Scientist: The target is a phasin domain-containing protein from Magnetospirillum, possibly just one domain of it, and the starting design is a 64-residue minibinder.

Target: MSNAKIISHERFLMFRSAVELQRAADGLRAMTVAFDRFNQVVDSACEMARTSLIEAEQTLSHRSGRAAEERNRTLDILEQGDIEAMIAERDRLLLAQDRDCRTCPDYAPARPDGCRRSLIDCPNVQPG

Starting design: SPREREIETLNKQRRDTLSLALLLIDLVRGAGEGAPEAEREIREAHRELDDALRARIEELRAAA

A model of the two together, with the target as the first chain:
Amino acid sequence: MSNAKIISHERFLMFRSAVELQRAADGLRAMTVAFDRFNQVVDSACEMARTSLIEAEQTLSHRSGRAAEERNRTLDILEQGDIEAMIAERDRLLLAQDRDCRTCPDYAPARPDGCRRSLIDCPNVQPG
Amino acid sequence: SPREREIETLNKQRRDTLSLALLLIDLVRGAGEGAPEAEREIREAHRELDDALRARIEELRAAA
Repeated sequence: MSNAKIISHERFLMFRSAVELQRAADGLRAMTVAFDRFNQVVDSACEMARTSLIEAEQTLSHRSGRAAEERNRTLDILEQGDIEAMIAERDRLLLAQDRDCRTCPDYAPARPDGCRRSLIDCPNVQPG
Repeated sequence: SPREREIETLNKQRRDTLSLALLLIDLVRGAGEGAPEAEREIREAHRELDDALRARIEELRAAA
């Protein structure tokens, strides 16, 4: 009786410890799965933005004839992976797409890029 | 204490992942087709992550 009670108590404490370890492991696994899903969503959002920025830059360069330097600037920002810089570049390019460059005072159809300014100097792309 | 330091680390992760989620939502809103679905996925994935982080914090606070 007393040996069985002592052994039963020790086995109970070990069982409780195993249950607590299993609960902690389940919690760590749940956090790991959630982090993995969040990282996958981060990667998808960045890829969507990369595609959108490349398309916007190509459209703007085609319409305005902007120089290859501006394309390289956009690609450099995408390579760095700085999300705040990508948002700023997206906003700059989308704003430039919304204006009709043919009515702009800087429109220069005789130039290879069609514009007297670079994209960085365009007043319609400047933040805020 | 080690427990309080772990809680502080988890709360920092909550702040950092919230900030990142908000930046990602801003990022995808200008992407055109697919943007609403991407925003929903970001919000859902962040909510599930923050729920898991909060659950761990509550476990640490409840431990004697």

How does it sit?

Colleague: Its two helices lie against a largely hydrophobic helical surface. Binder L20, L24 and L27 meet target F38, V42, I83, M86 and I87, while binder L49 and L53 cover target M31, A34 and F35. Every structure and outcome here is computed rather than measured.

Scientist: Binder R56 rests on target M31. If the binder carried R56T, would its predicted binding get stronger?

Colleague: No, it would weaken instead, with no reliable pose. Threonine may be too short to cover that methionine.

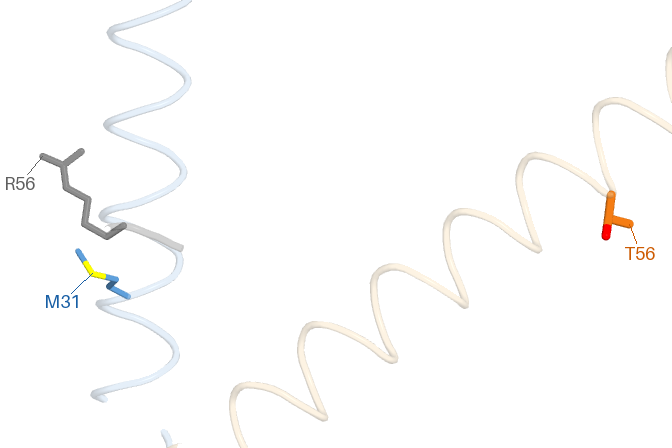
R56T overlaid on the earlier pose near M31, with the old side chain gray, the new one orange and target residues blue. These views use one predicted model apiece and draw its polar contacts as dashes; the description keeps to bonds found in a majority of the models.

Scientist: Next come L20M, G30A, A38L and L49F. Binder L20 touches target F38, G30 grazes S52 and R90, A38 meets M48, and L49 covers A34, F35 and F38. Is this variant predicted to bind more strongly?

Colleague: No, it appears comparable, so the starting design remains the running best. M20 adds target M86, A30 reaches R71, and L38 adds S44 and A45, but F49 loses F38. Gains and losses may cancel.

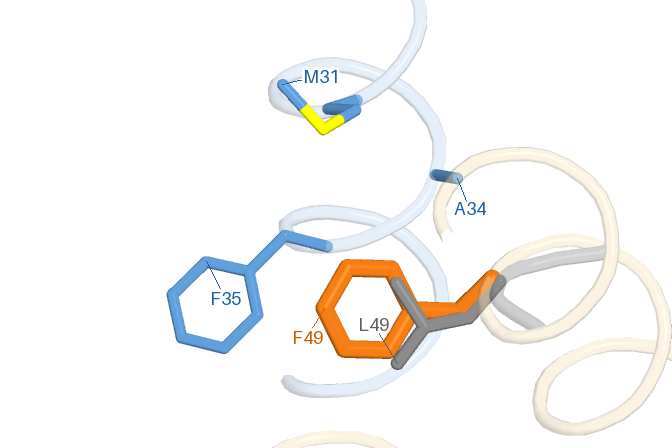
L49F near target M31, A34 and F35.

Scientist: Take L24E, L27N, V28H and E44Q. Binder L24 contacts target V42 and I83; L27 contacts A49, M86, I87 and R90; V28 contacts A45 and M48; E44 brushes R37. Is this a stronger binder in the models?

Colleague: No, it's predicted to be weaker, without a dependable pose. Polar groups probably suit this hydrophobic patch poorly, though no single substitution can be blamed.

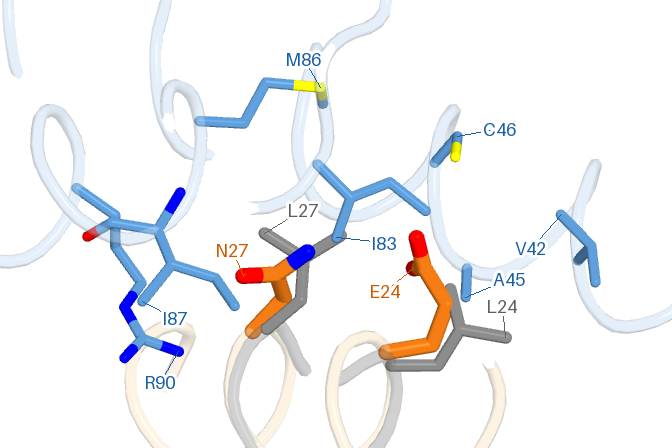
L27N and L24E overlaid on the earlier pose near target V42, I83, M86 and I87.

Scientist: Would L27S with L49I, changing that same L27 and the leucine over target A34, F35 and F38, strengthen predicted binding?

Colleague: No, it would weaken, and no clear pose emerges. Serine gives up hydrophobic bulk and isoleucine branches nearer the backbone; either could disturb packing.

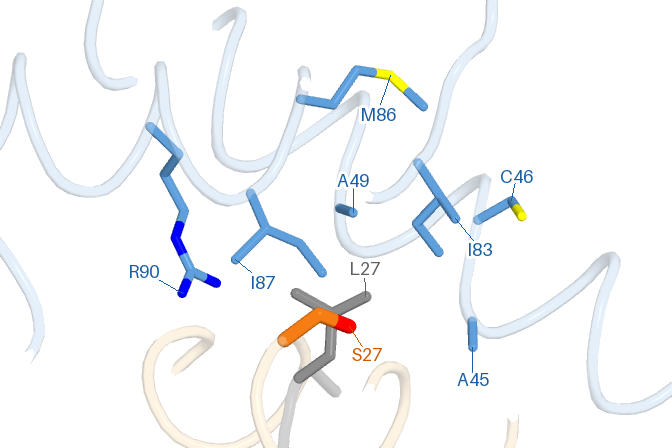
L27S near target A49, M86, I87 and R90.

Scientist: Consider L20I, A31R, I42W and A45V. Binder L20 meets target F38, A31 meets M48, I42 meets V41, and A45 meets R37, F38 and V41. Is tighter binding predicted?

Colleague: No, it appears comparable. The pose shifts: I20 adds target M86, W42 adds A45 and M48, and V45 keeps the same partners. But R31 and binder V28 leave target M48, so the packing seems merely redistributed.

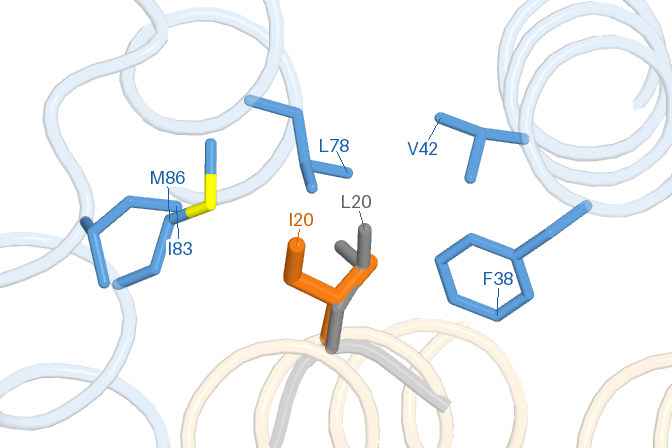
L20I near target F38 and M86.

Scientist: Binder D16 has no lasting target contact. Is the D16R variant a stronger binder by prediction?

Colleague: Yes, it's predicted to be stronger and becomes the running best. R16 forms a salt bridge with target E84 and lies against I87, plausibly because arginine offers both positive charge and a long aliphatic stem. The pose shifts too, pairing binder R14 with target D113, R15 with D91, and L18 with L119.

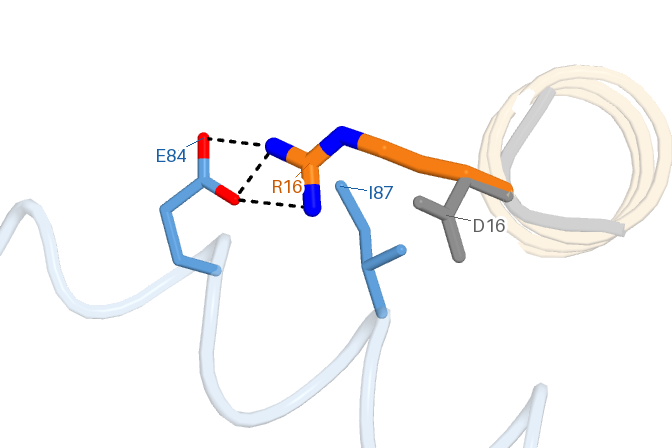
D16R near target E84 and I87.

Scientist: Binder H46 now touches target F38 and I120. Would adding H46Q strengthen predicted binding?

Colleague: No, it would stay about the same, so H46 remains. Glutamine keeps both contacts, suggesting the ring is dispensable, although binder R14 and R15 lose their salt bridges.

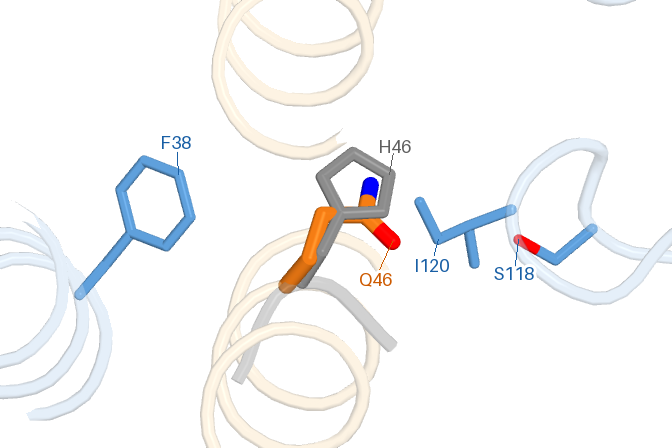
H46Q near target F38 and I120.

Scientist: Next are R16K, S19D, L20I and L24E. Binder R16 pairs with target E84, S19 meets R90 and D91, L20 covers F38, V42 and I87, and L24 covers V42 and A45. Is this variant predicted to bind more strongly?

Colleague: No, it appears far weaker, with no trustworthy pose. D19 could repel target D91, and E24 would put charge against nonpolar residues. The conservative substitutions can't be judged separately.

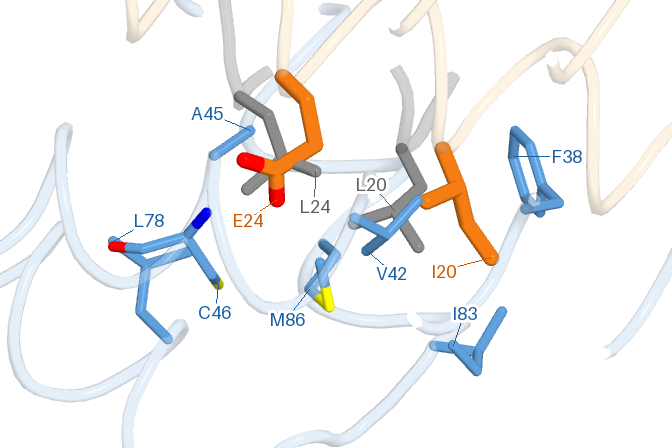
L20I and L24E near target F38, V42 and A45.

Scientist: What about L27N, R29G, A31V and R43N? Binder L27 now touches target T74, R29 and A31 skim P127 and S52 respectively, and R43 hydrogen-bonds to Q126 and the I120 backbone. Is it a stronger modelled binder?

Colleague: No, it's predicted to be much weaker and finds no convincing pose. Asparagine may lack arginine's reach at 43 and leucine's hydrophobicity at 27, while glycine could loosen the helix.

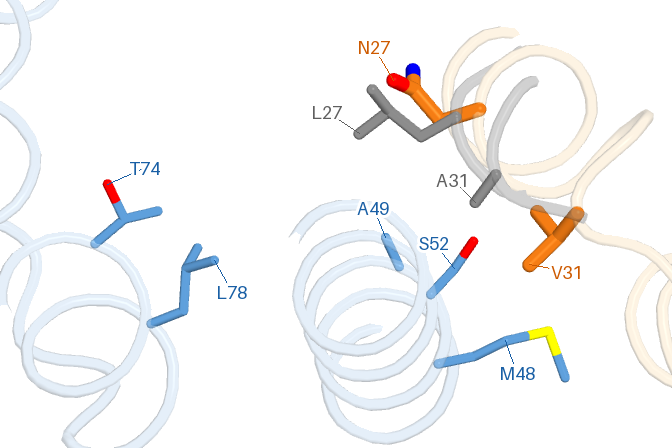
A31V and L27N near target M48, S52 and T74.

Scientist: Binder R54 forms a salt bridge with target D113 but lies near positively charged R111. Would R54E strengthen predicted binding?

Colleague: No, it would stay about the same, and R54 is kept. E54 has no persistent contact, and the pose shifts. Losing both an attraction and a repulsion may even out.

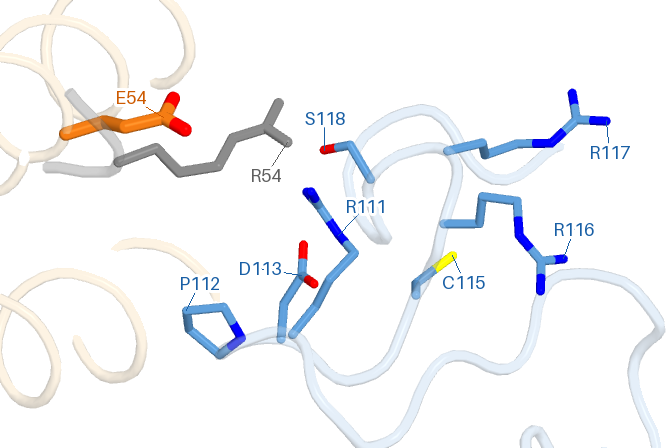
R54E near target R111 and D113.

Scientist: Then come L10F, R14L, S19W and R43N. Binder L10 grazes target M31, R14 pairs with D113, S19 meets R90 and D91, and R43 holds I120 and Q126. Is stronger binding predicted?

Colleague: No, it appears far weaker, without a reliable pose. Several polar links are given up together, and tryptophan may crowd the space serine occupies.

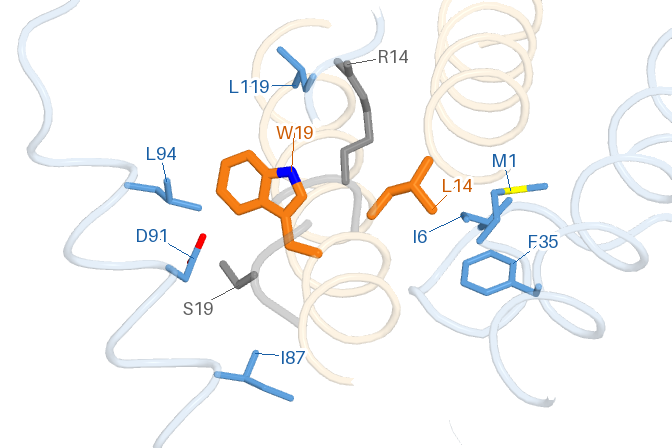
S19W and R14L overlaid on the earlier pose near target I87, D91 and L119.

Scientist: Take N11Q, L22V, L23Y and H46Q. Binder N11 has no regular partner, L22 meets target R90, L94, I120 and V125, L23 meets M86, and H46 meets F38 and I120. Is this a stronger binder in the models?

Colleague: Yes, it's predicted to be stronger, and all four substitutions enter the running best. Y23 spans target M86, E89 and R90. Q11 just brushes P112, V22 loses L94 and V125, and Q46 keeps the same partners. Tyrosine's broader contact is a plausible cause, but it isn't isolated here.

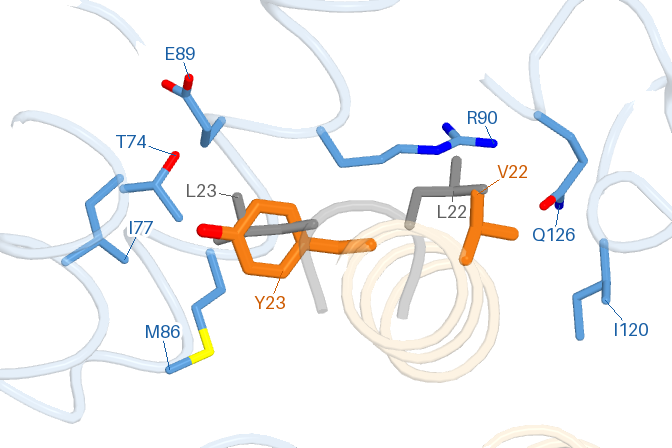
L22V and L23Y near target M86, E89, R90 and I120.

Scientist: With Y23 lying across target M86, E89 and R90, would Y23H strengthen predicted binding?

Colleague: No, it would weaken greatly. H23 touches target I87 instead, the pose shifts, and binder R16 loses E84 and I87. Since leucine is also workable here, histidine probably offers too little hydrophobic surface.

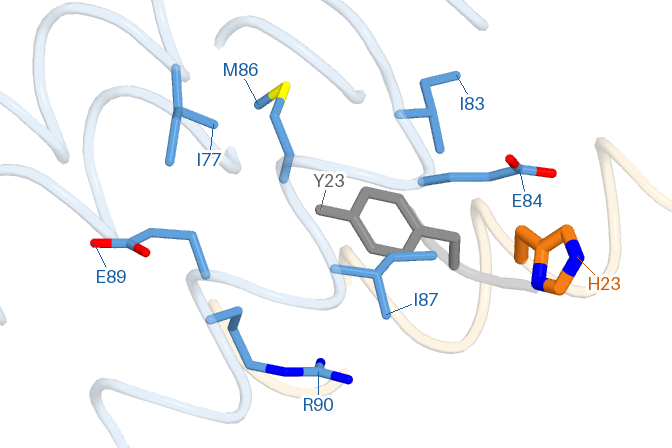
Y23H near target M86, I87, E89 and R90.

Scientist: Now R16V with A35V. Binder R16 holds target E84 and I87, and A35 scarcely reaches M48. Is this variant predicted to bind more strongly?

Colleague: No, it appears weaker. V16 keeps target I87 but cannot pair with E84, and V35 makes no stable contact. The lost salt bridge is the likelier cause.

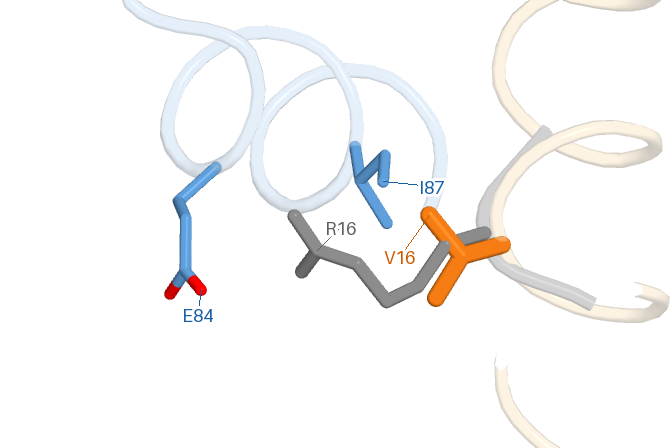
R16V near target E84 and I87.

Scientist: Next is T17P with V22L. Binder T17 touches target F38, and V22 touches R90 and I120. Is it a stronger modelled binder?

Colleague: Yes, it's predicted to be stronger and becomes the running best. The restored L22 regains target L94 and V125, probably filling that pocket better. P17 still meets F38. Proline usually strains a helix, and the contacts don't show whether it helps.

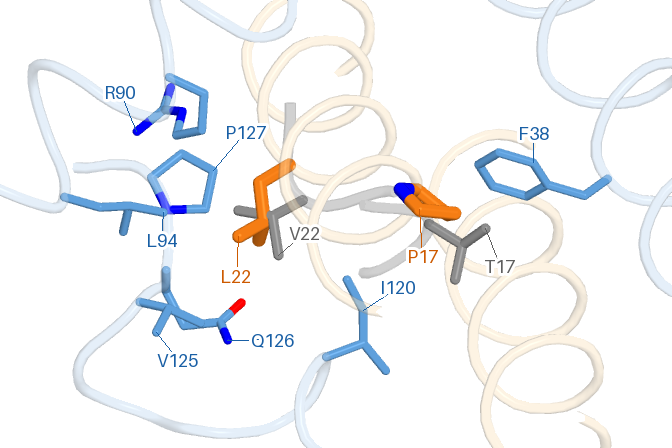
V22L and T17P near target F38, R90, L94, I120 and V125.

Scientist: Binder L27 now rests on target A49, T74 and L78. Would L27V strengthen predicted binding?

Colleague: No, it would stay about the same, so leucine stays. Valine loses target L78 but keeps A49 and T74, suggesting that hydrophobic character matters more here than length.

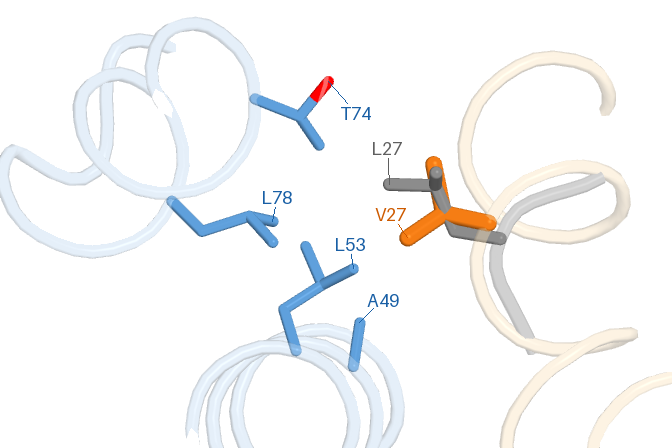
L27V near target A49, T74 and L78.

Scientist: Consider R16I with D50S. Binder R16 holds target E84 and I87, while D50 sits near the similarly charged D113. Is tighter binding predicted?

Colleague: No, it appears weaker. I16 retains only target I87, and S50 has no consistent partner. Any relief from repulsion apparently fails to repay the lost E84 salt bridge.

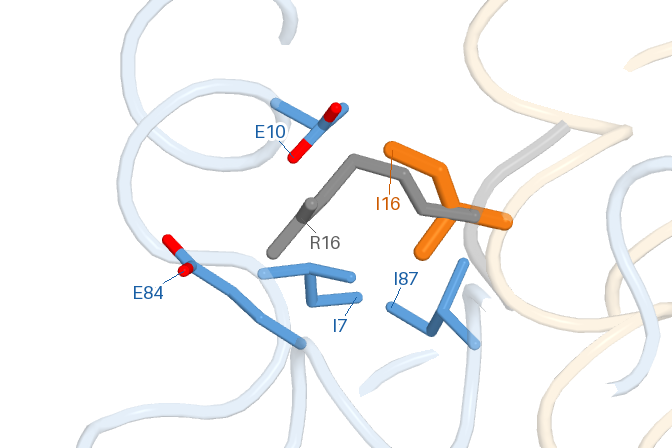
R16I near target E84 and I87.

Scientist: What about L18D with A21F? Binder L18 lies on target L119 and I120, and A21 on F38. Is this a stronger binder by prediction?

Colleague: No, it's predicted to be far weaker. D18 leaves its hydrophobic partners, while F21 still touches only target F38. Lost packing and crowding by the ring could both contribute.

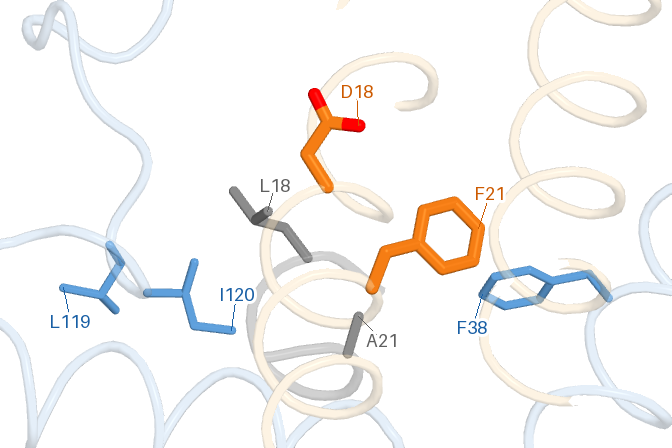
L18D and A21F near target F38, L119 and I120.

Scientist: Binder A21 meets target F38, and V28 meets A45 and M48. Would A21I with V28L strengthen predicted binding?

Colleague: No, it would weaken instead. Neither gains a partner, while binder R14 loses target D113, S19 its hydrogen bond to D91, and L24 its contact with A45. Extra bulk may prop the surfaces apart.

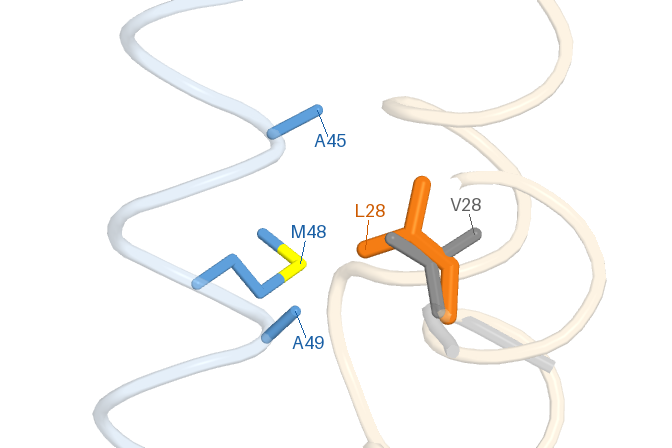
V28L near target A45, M48 and A49.

Scientist: Which design is best overall?

Colleague: The one carrying N11Q, D16R, T17P, L23Y and H46Q. It is predicted to bind far better than the start, with a confidently modelled interface.

Final design: SPREREIETLQKQRRRPLSLALYLIDLVRGAGEGAPEAEREIREAQRELDDALRARIEELRAAA

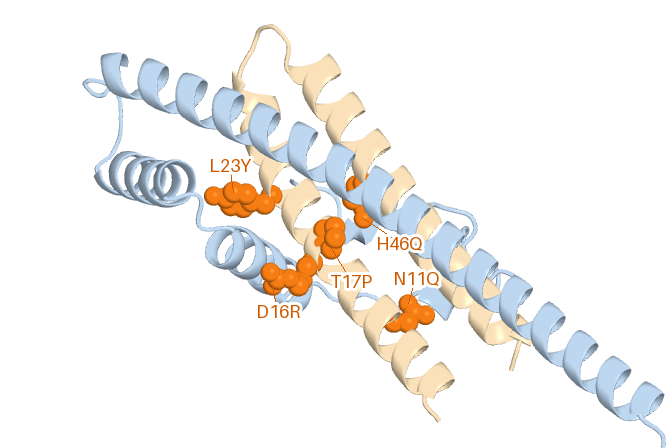
The final complex, with the target pale blue, the binder pale orange and side chains differing from the start as orange spheres.

Scientist: So what does this target want from a binder?

Colleague: The predictions favor a hydrophobic core: binder L20, L24 and L49 around target F38 and V42, L18 on L119 and I120, L22 reaching L94 and V125, and leucine or valine at 27. Tyrosine suits binder position 23, against target M86 and E89. Around that core they favor arginines, most clearly binder R16 for target E84 and R56 over M31, and probably R43 near I120 and D121.

They disfavor histidine at 23 and threonine at 56. More tentatively, since these substitutions come in groups, they argue against polar residues at 18, 24 and 27, uncharged replacements for R16, and added bulk at 21 and 28 or acidic or bulky residues at 19.